# Nanobody variants against a short-chain alcohol dehydrogenase

The target was a short-chain alcohol dehydrogenase from the Terrabacteria group.

Target sequence (possibly a single domain): MFNINSFKLTDKVAIITGGVSGLGEYYTRAMLTVGAKVMVVSHSERDWDKIKAVAAELGGQVAFFAQNVTAEDAPQKIVNATLDQYGRIDILVNNAGRQIRHPWDEFPKEDWQKVLDLNLNSVYYLSQEVAKVMKRQGGGKIINIGSMQSYRAGKFIFPYTASKHGVVGLTKAYADALAADNIQVNALAPGYINTPMTKALQEDPVRSKEILEHIPAGHWAEPAELMGTVVFLASTASNYFTGVTIPVDGGYLLR

Starting nanobody (numbered sequentially, without an antibody scheme): QLQLVESGGGLVQPGGSLRLSCEASGFAISDYDAGWYRQAPGKQRELVAFIFASGRAFYADSVKGRFTISRDNAKNTVYLQMNSLRPEDTAIYYCATLSKSLKYVSLENFYWGKGTPVTVSS

A model of the two together, with the target as the first chain:
Amino acid sequence: MFNINSFKLTDKVAIITGGVSGLGEYYTRAMLTVGAKVMVVSHSERDWDKIKAVAAELGGQVAFFAQNVTAEDAPQKIVNATLDQYGRIDILVNNAGRQIRHPWDEFPKEDWQKVLDLNLNSVYYLSQEVAKVMKRQGGGKIINIGSMQSYRAGKFIFPYTASKHGVVGLTKAYADALAADNIQVNALAPGYINTPMTKALQEDPVRSKEILEHIPAGHWAEPAELMGTVVFLASTASNYFTGVTIPVDGGYLLR
Amino acid sequence: QLQLVESGGGLVQPGGSLRLSCEASGFAISDYDAGWYRQAPGKQRELVAFIFASGRAFYADSVKGRFTISRDNAKNTVYLQMNSLRPEDTAIYYCATLSKSLKYVSLENFYWGKGTPVTVSS
Repeated sequence: MFNINSFKLTDKVAIITGGVSGLGEYYTRAMLTVGAKVMVVSHSERDWDKIKAVAAELGGQVAFFAQNVTAEDAPQKIVNATLDQYGRIDILVNNAGRQIRHPWDEFPKEDWQKVLDLNLNSVYYLSQEVAKVMKRQGGGKIINIGSMQSYRAGKFIFPYTASKHGVVGLTKAYADALAADNIQVNALAPGYINTPMTKALQEDPVRSKEILEHIPAGHWAEPAELMGTVVFLASTASNYFTGVTIPVDGGYLLR
Repeated sequence: QLQLVESGGGLVQPGGSLRLSCEASGFAISDYDAGWYRQAPGKQRELVAFIFASGRAFYADSVKGRFTISRDNAKNTVYLQMNSLRPEDTAIYYCATLSKSLKYVSLENFYWGKGTPVTVSS
């Protein structure tokens, strides 16, 4: 029966790609806060000390696996490292992603391919291998990170927009295919979030005004405001949600 | 053989100061990240401050601006300078260390001291 423990992830094991920096750090923080054991995956150890600090603060368990998620053998390596460390996989957060910016008529093929490989193809292949484990275990939760560009166009980021629309499609396809195996697949689509990476945009008076006029809530969100949604989608409280993309956008998509 | 010994606790009035010391023996503290945790009666153990082997530090929100963690590798010791003490700082304070080379963090992987009590009351 539903109670506050429906949101707790005690002893559940979560993989978070891109979990050491940016919004990924907050998804990692969210999982640790509610008792999950976390494997963070990133191609670089640069921010691992910061994640160690988060785990020390919260008393949580976190492990780091250095791996470029676009490598051909990355899905199997990530699964094996997680099983070696924790013995199971209950939650996958597909957060690793990037943008590359060019005018529409000057997009190099290799930059197009880089964005699709990271934002779309890696999500497909890692989810495939993780879902095999989840089937054997009797269930799981897969959470894909979308974007406002899952719904809307963005200037100069053609492959990013394509990839984030594609992630919504993968969310639906995997949700349909895996529902009978008690695996729910959903997406979280962040709006405009106050981070160091968006500070220059926030300080641009023309662009900031345009963005804020589109947000009914009237302000950028703090990264912590995404944490509740990722916990919900990872928990038993969301067992009847599958194939859904949830915008956390202060109403941005209403305008 | 491996030990962490805390000292410097005691009774102090609100607004006062204490300096806790954590001396390591049987290993070189320079190879470890270290922290101070505290546990009040009936409460869970909570992080107070943490310092990496690199010297970078971070603090719980409740103690920022009042407490300073530091390390002296030559003396094999980690310190916690506690200023502007409040009654809610009353707890047993534990020193803990974690190998800097680990790619995995769990409280079970920490070496813990036996604790030093701190009481803040008039």

Every structure and every statement about binding here came from computation, and none was measured.

## The helix contacts and the CDR3 strand

The first candidate changed nanobody Phe50 to Leu in CDR2 and Ser106 to Pro in CDR3, and the predicted effect was negative. Phe50 had rested on Ala56 in a target helix, and Ser106 on Gln61 in a target strand. The variant could not be placed with confidence, so its contacts were unknown. Leucine offers less surface and proline restricts the backbone, and either could have contributed. The starting design remained the incumbent.

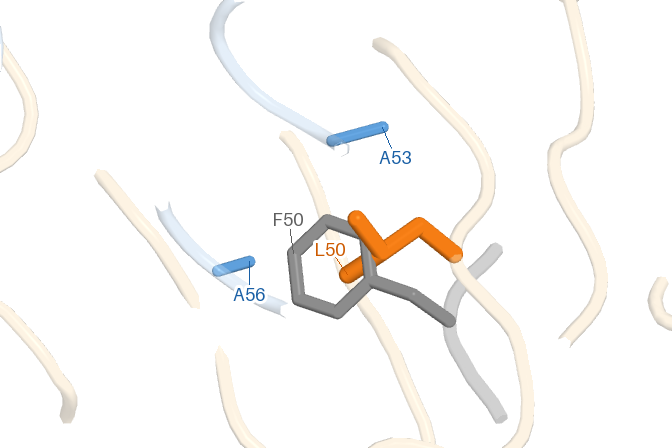
Phe50 to Leu near target Ala53 and Ala56, with the old side chain gray, the new one orange and target residues blue. Only one of the repeated predictions is pictured each time, with dashes for its possible hydrogen bonds; the description keeps to bonds found in a majority of the models.

Leu107 to Gly, in CDR3, was predicted to weaken binding. The leucine had lain against target Gly59, in a loop, and no reliable arrangement emerged without it. A glycine on the target leaves backbone exposed for a nonpolar side chain to cover. The edit probably gave up that cover and may also have loosened CDR3.

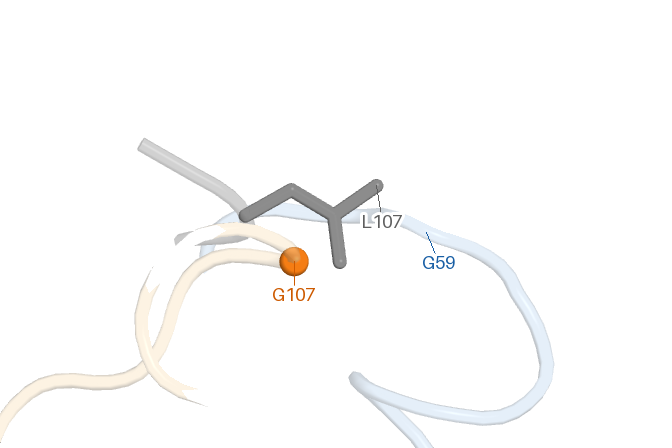
Leu107 to Gly beside target Gly59.

A candidate with Val105 to Asp and Ser106 to Asn was expected to be a weaker binder. Val105 had nestled among target Trp48, Lys52, Ala55 and Val62 while hydrogen bonding to Val62, backbone to backbone. The new contacts were uncertain. Burying a carboxylate in this largely nonpolar pocket would be costly, although the change at 106, beside target Gln61, could also have mattered.

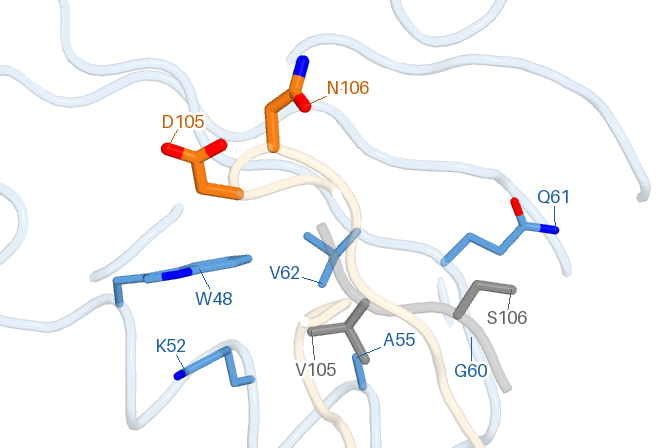
Val105 to Asp and Ser106 to Asn, overlaid on the incumbent's pose, with target Trp48, Lys52, Ala55, Gly60, Gln61 and Val62.

Pairing Asp33 to Trp in CDR1 with Tyr104 to Val in CDR3 had a negative predicted effect. Asp33 had formed a salt bridge with target Lys52. Tyr104 had hydrogen bonded to target Gln61 and spread its ring over Ala63, Gln85 and Tyr86. The variant's placement was unresolved, but tryptophan cannot supply the charge, and valine is probably too short to span that patch.

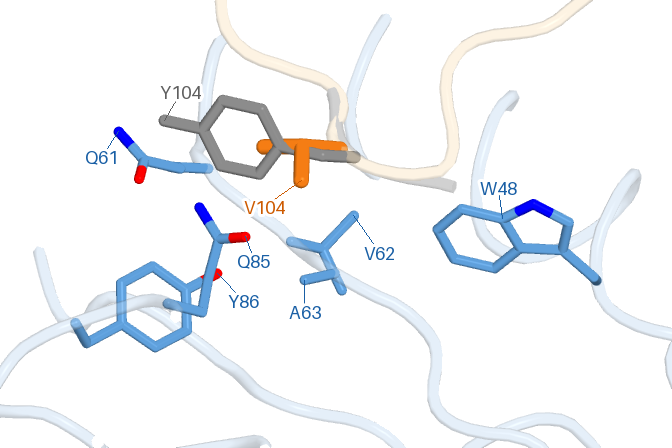
Tyr104 to Val with target Trp48, Gln61, Val62, Ala63, Gln85 and Tyr86.

On its own, Val105 to Pro was predicted to weaken binding. There was no dependable model of the complex, but the old contacts suggested a cause. Proline lacks the amide hydrogen and suits a paired strand poorly, so it may have disrupted the backbone pairing with target Val62 despite being nonpolar.

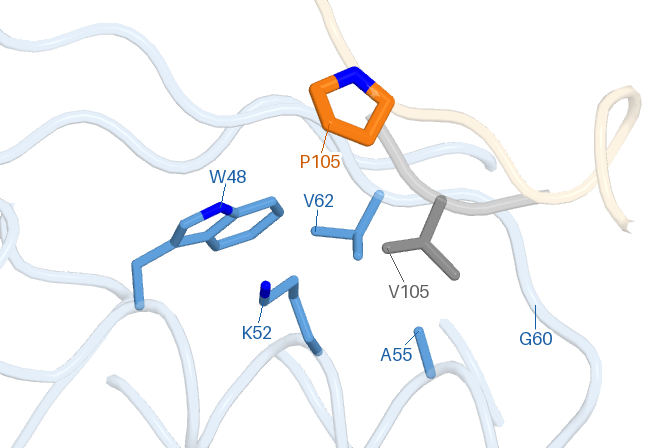
Val105 to Pro, overlaid on the incumbent's pose, with target Trp48, Lys52, Ala55, Gly60 and Val62.

## Along the target helix

Phe58 to Tyr, in CDR2, was predicted to strengthen binding, and this candidate became the incumbent. Phenylalanine had touched target Ala53. Tyrosine kept that contact and also reached target Glu57, leaning against it and forming a hydrogen bond. The added hydroxyl plausibly explained the gain, since it offered a donor to a nearby acid while preserving the ring.

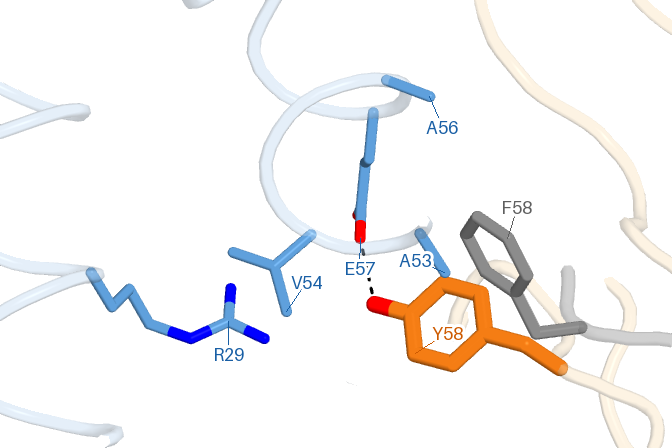
Phe58 to Tyr with target Arg29, Ala53, Val54, Ala56 and Glu57.

With Asp33 to Pro and, in CDR3, Leu102 to Arg, the next candidate was expected to be a much weaker binder than the new incumbent. Asp33 had bridged to target Lys52, though close to the like charge of target Asp49, and Leu102 had only grazed target Trp48. Neither replacement could be located reliably. The missing acid, a constrained CDR1 or a positive charge brought near Lys52 might each have hurt.

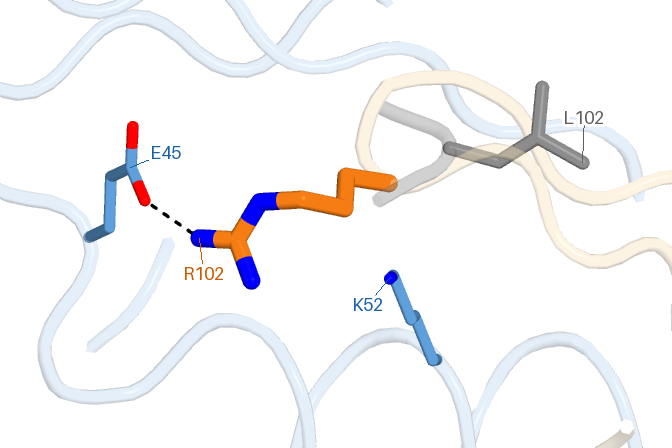
Leu102 to Arg with target Glu45 and Lys52.

The predicted effect of Asp33 to Gln together with Val105 to Met was strongly negative. Both original residues had contacted target Lys52, and the variant gave no trustworthy geometry. Glutamine is polar but cannot form a salt bridge, while methionine may have been too long for the pocket that valine filled beside target Trp48 and Ala55.

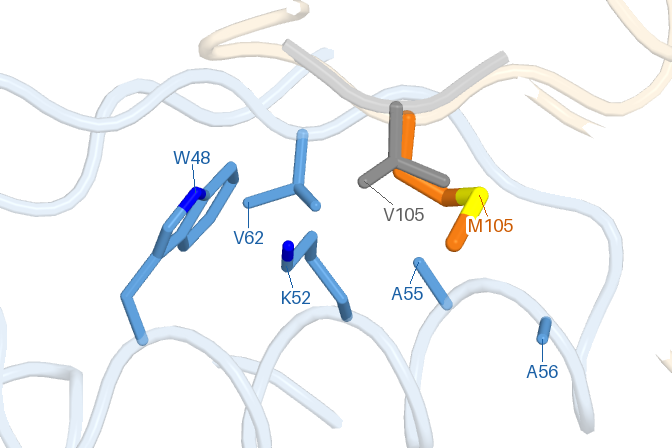
Val105 to Met with target Trp48, Lys52, Ala55, Ala56 and Val62.

## The target strand and the charges around it

Lys103 to Leu, in CDR3, was predicted to weaken binding. Lysine had formed a salt bridge with target Glu45 and lain along target Phe64, with which it also shared a backbone hydrogen bond. Leucine retained only the backbone bond. Elsewhere, framework Leu47 gained contact with target Ala56, and Leu102 a backbone hydrogen bond to target Trp48, but these apparently did not make up for the lost side-chain interactions.

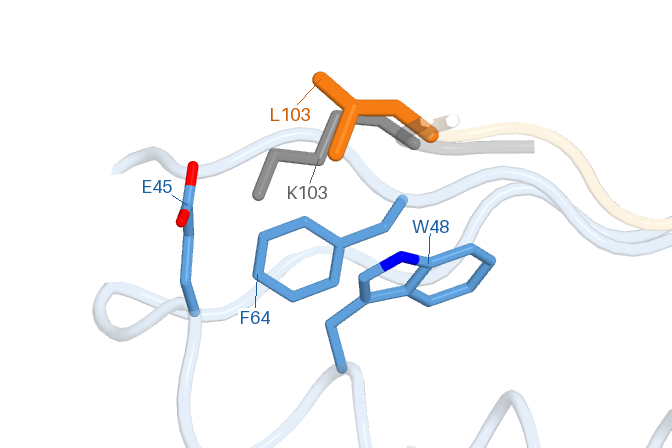
Lys103 to Leu with target Glu45, Trp48 and Phe64.

Tyr104 to Phe left predicted binding essentially unchanged, and the incumbent stayed. The ring still covered target Gln61, Ala63, Gln85 and Tyr86. The hydrogen bond to Gln61 disappeared, as did the packing of nanobody Tyr58 against target Glu57. This suggested that the hydroxyl at 104 contributed little as long as the ring remained.

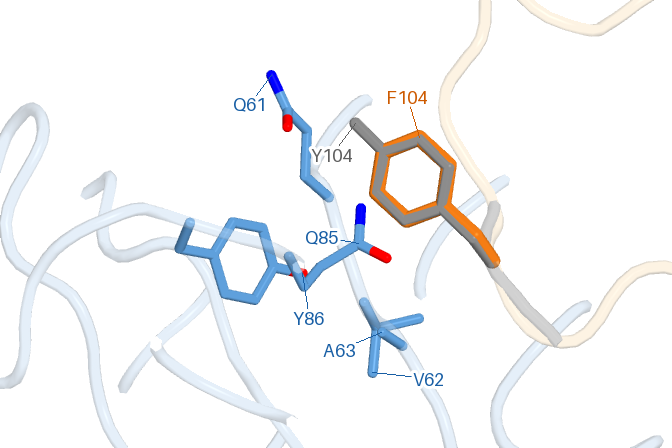
Tyr104 to Phe with target Gln61, Val62, Ala63, Gln85 and Tyr86.

Combining Asp33 to Trp with Phe52 to His, in CDR2, was predicted to weaken binding greatly. Nanobody Phe52 had rested against target Asp49, Lys52 and Ala53, next to the salt bridge made by Asp33. Where the new side chains would sit was unclear. Replacing the acid with a bulky ring while making its neighbor more polar may have spoiled the fit to the helix.

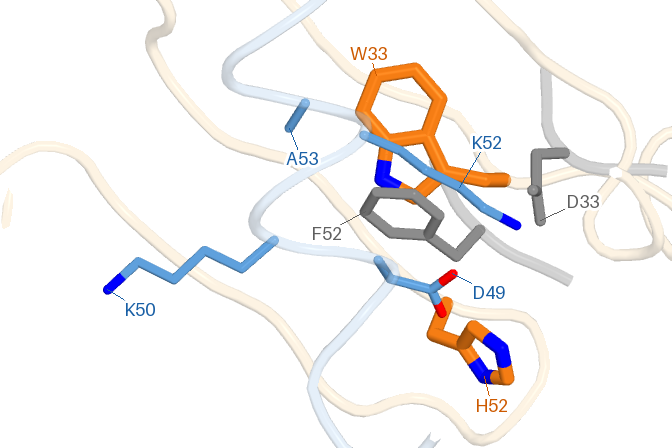
Asp33 to Trp and Phe52 to His with target Asp49, Lys50, Lys52 and Ala53.

Leu102 to Ser with Lys103 to Arg had a large positive predicted effect, and both edits were carried forward. Where leucine had only brushed target Trp48, Ser102 made a backbone hydrogen bond to it. Arg103 preserved the salt bridge to target Glu45, along with the packing and backbone bond at Phe64. Nanobody Phe50 also gained contact with target Ala56, and Lys100 a backbone hydrogen bond to target Lys52. A smaller residue at 102 may have let CDR3 settle closer, and arginine may have engaged the acid better, but neither edit was tested alone.

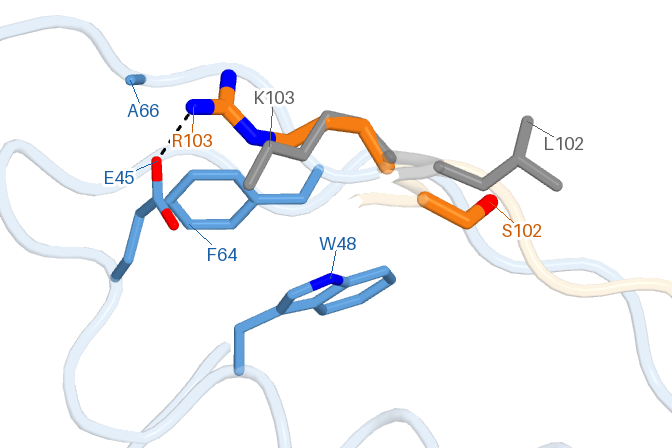
Leu102 to Ser and Lys103 to Arg with target Glu45, Trp48, Phe64 and Ala66.

## The patch at Gln85 and Tyr86, and the helix near Asp49

Against this incumbent, a candidate carrying Asp33 to Gln and Tyr104 to Asn was expected to be a far weaker binder. It gave up both the charge that paired with target Lys52 and the ring that covered target Ala63, Gln85 and Tyr86, and its binding mode could not be established. Asparagine can hydrogen bond, but that was probably a poor substitute for aromatic surface. The share due to each edit remained unknown.

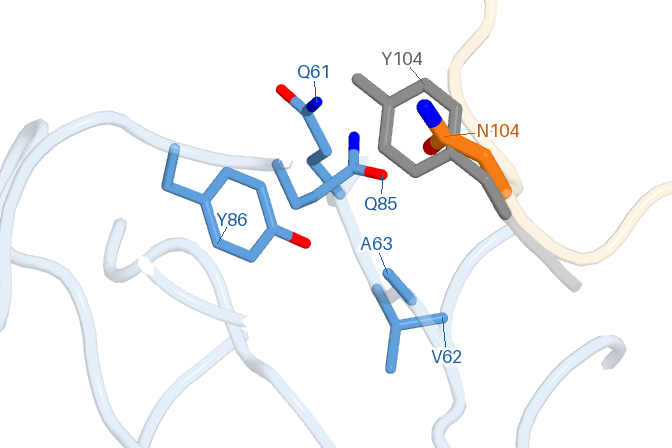
Tyr104 to Asn with target Gln61, Val62, Ala63, Gln85 and Tyr86.

Phe52 to Pro with Tyr104 to Phe was predicted to strengthen binding, and the pair entered the incumbent. Pro52 kept contact with target Asp49 but no longer reached Lys52. Meanwhile, nanobody Phe50 extended onto target Lys52 and Ala53, and Tyr58 onto target Lys50. Phe104 covered the same patch as tyrosine, touching target Gln61 without the hydrogen bond. Because Tyr104 to Phe had been neutral earlier, repacking of CDR2 around the proline was a plausible source of the gain, though that earlier test used a different background.

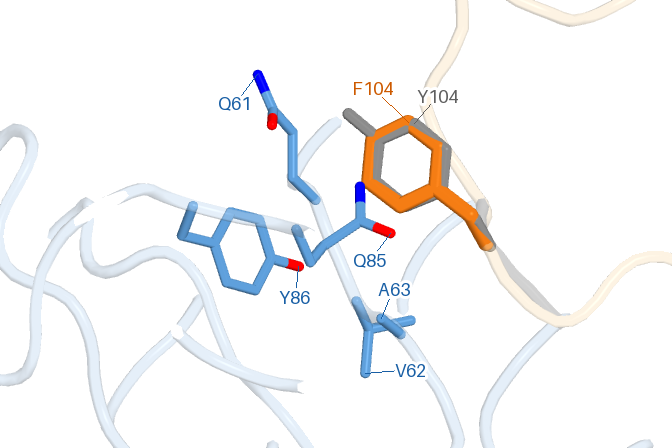
Tyr104 to Phe among target Gln61, Val62, Ala63, Gln85 and Tyr86.

## The whole interface

The best design overall carried Phe52 to Pro, Phe58 to Tyr, Leu102 to Ser, Lys103 to Arg and Tyr104 to Phe. It was expected to be a much stronger binder than the start, and its interface was modelled with confidence.

Final sequence: QLQLVESGGGLVQPGGSLRLSCEASGFAISDYDAGWYRQAPGKQRELVAFIPASGRAYYADSVKGRFTISRDNAKNTVYLQMNSLRPEDTAIYYCATLSKSSRFVSLENFYWGKGTPVTVSS

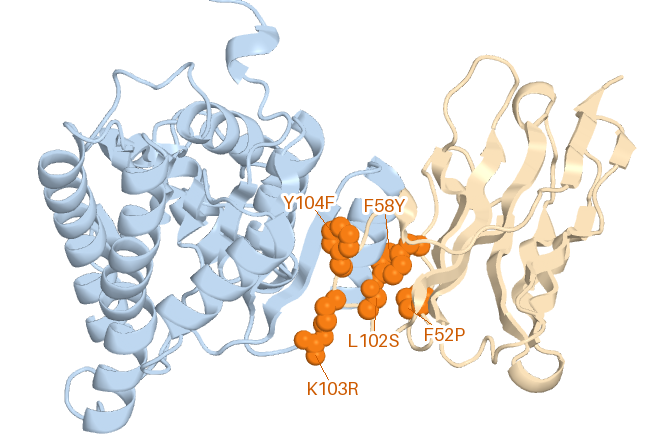
The final complex, with the target pale blue, the nanobody pale orange and side chains that differ from the start as orange spheres.

The predictions favored a CDR3 whose backbone paired with target Val62 and Phe64. Along it, they favored a long positive side chain at 103 for target Glu45, an aromatic ring at 104 for the patch around target Tyr86, compact valine at 105 for the pocket by target Trp48, and leucine at 107 over target Gly59. Serine at 102 did well alongside Arg103.

Facing the target helix, the preferred design kept Asp33 opposite target Lys52 and aromatic rings at 50 and 58, with room for proline at 52. Tyrosine was favored at 58, although its hydrogen bond to target Glu57 was absent from the final model. Framework Tyr37 bonded to the backbone of target Ala56, and Leu47 touched Ala56 and Glu57, but neither was varied.

Single edits argued against leucine at 103, proline at 105 and glycine at 107. On evidence from paired edits only, the predictions also disfavored replacing Asp33, losing the ring at 104, and putting a charged or longer side chain at 105.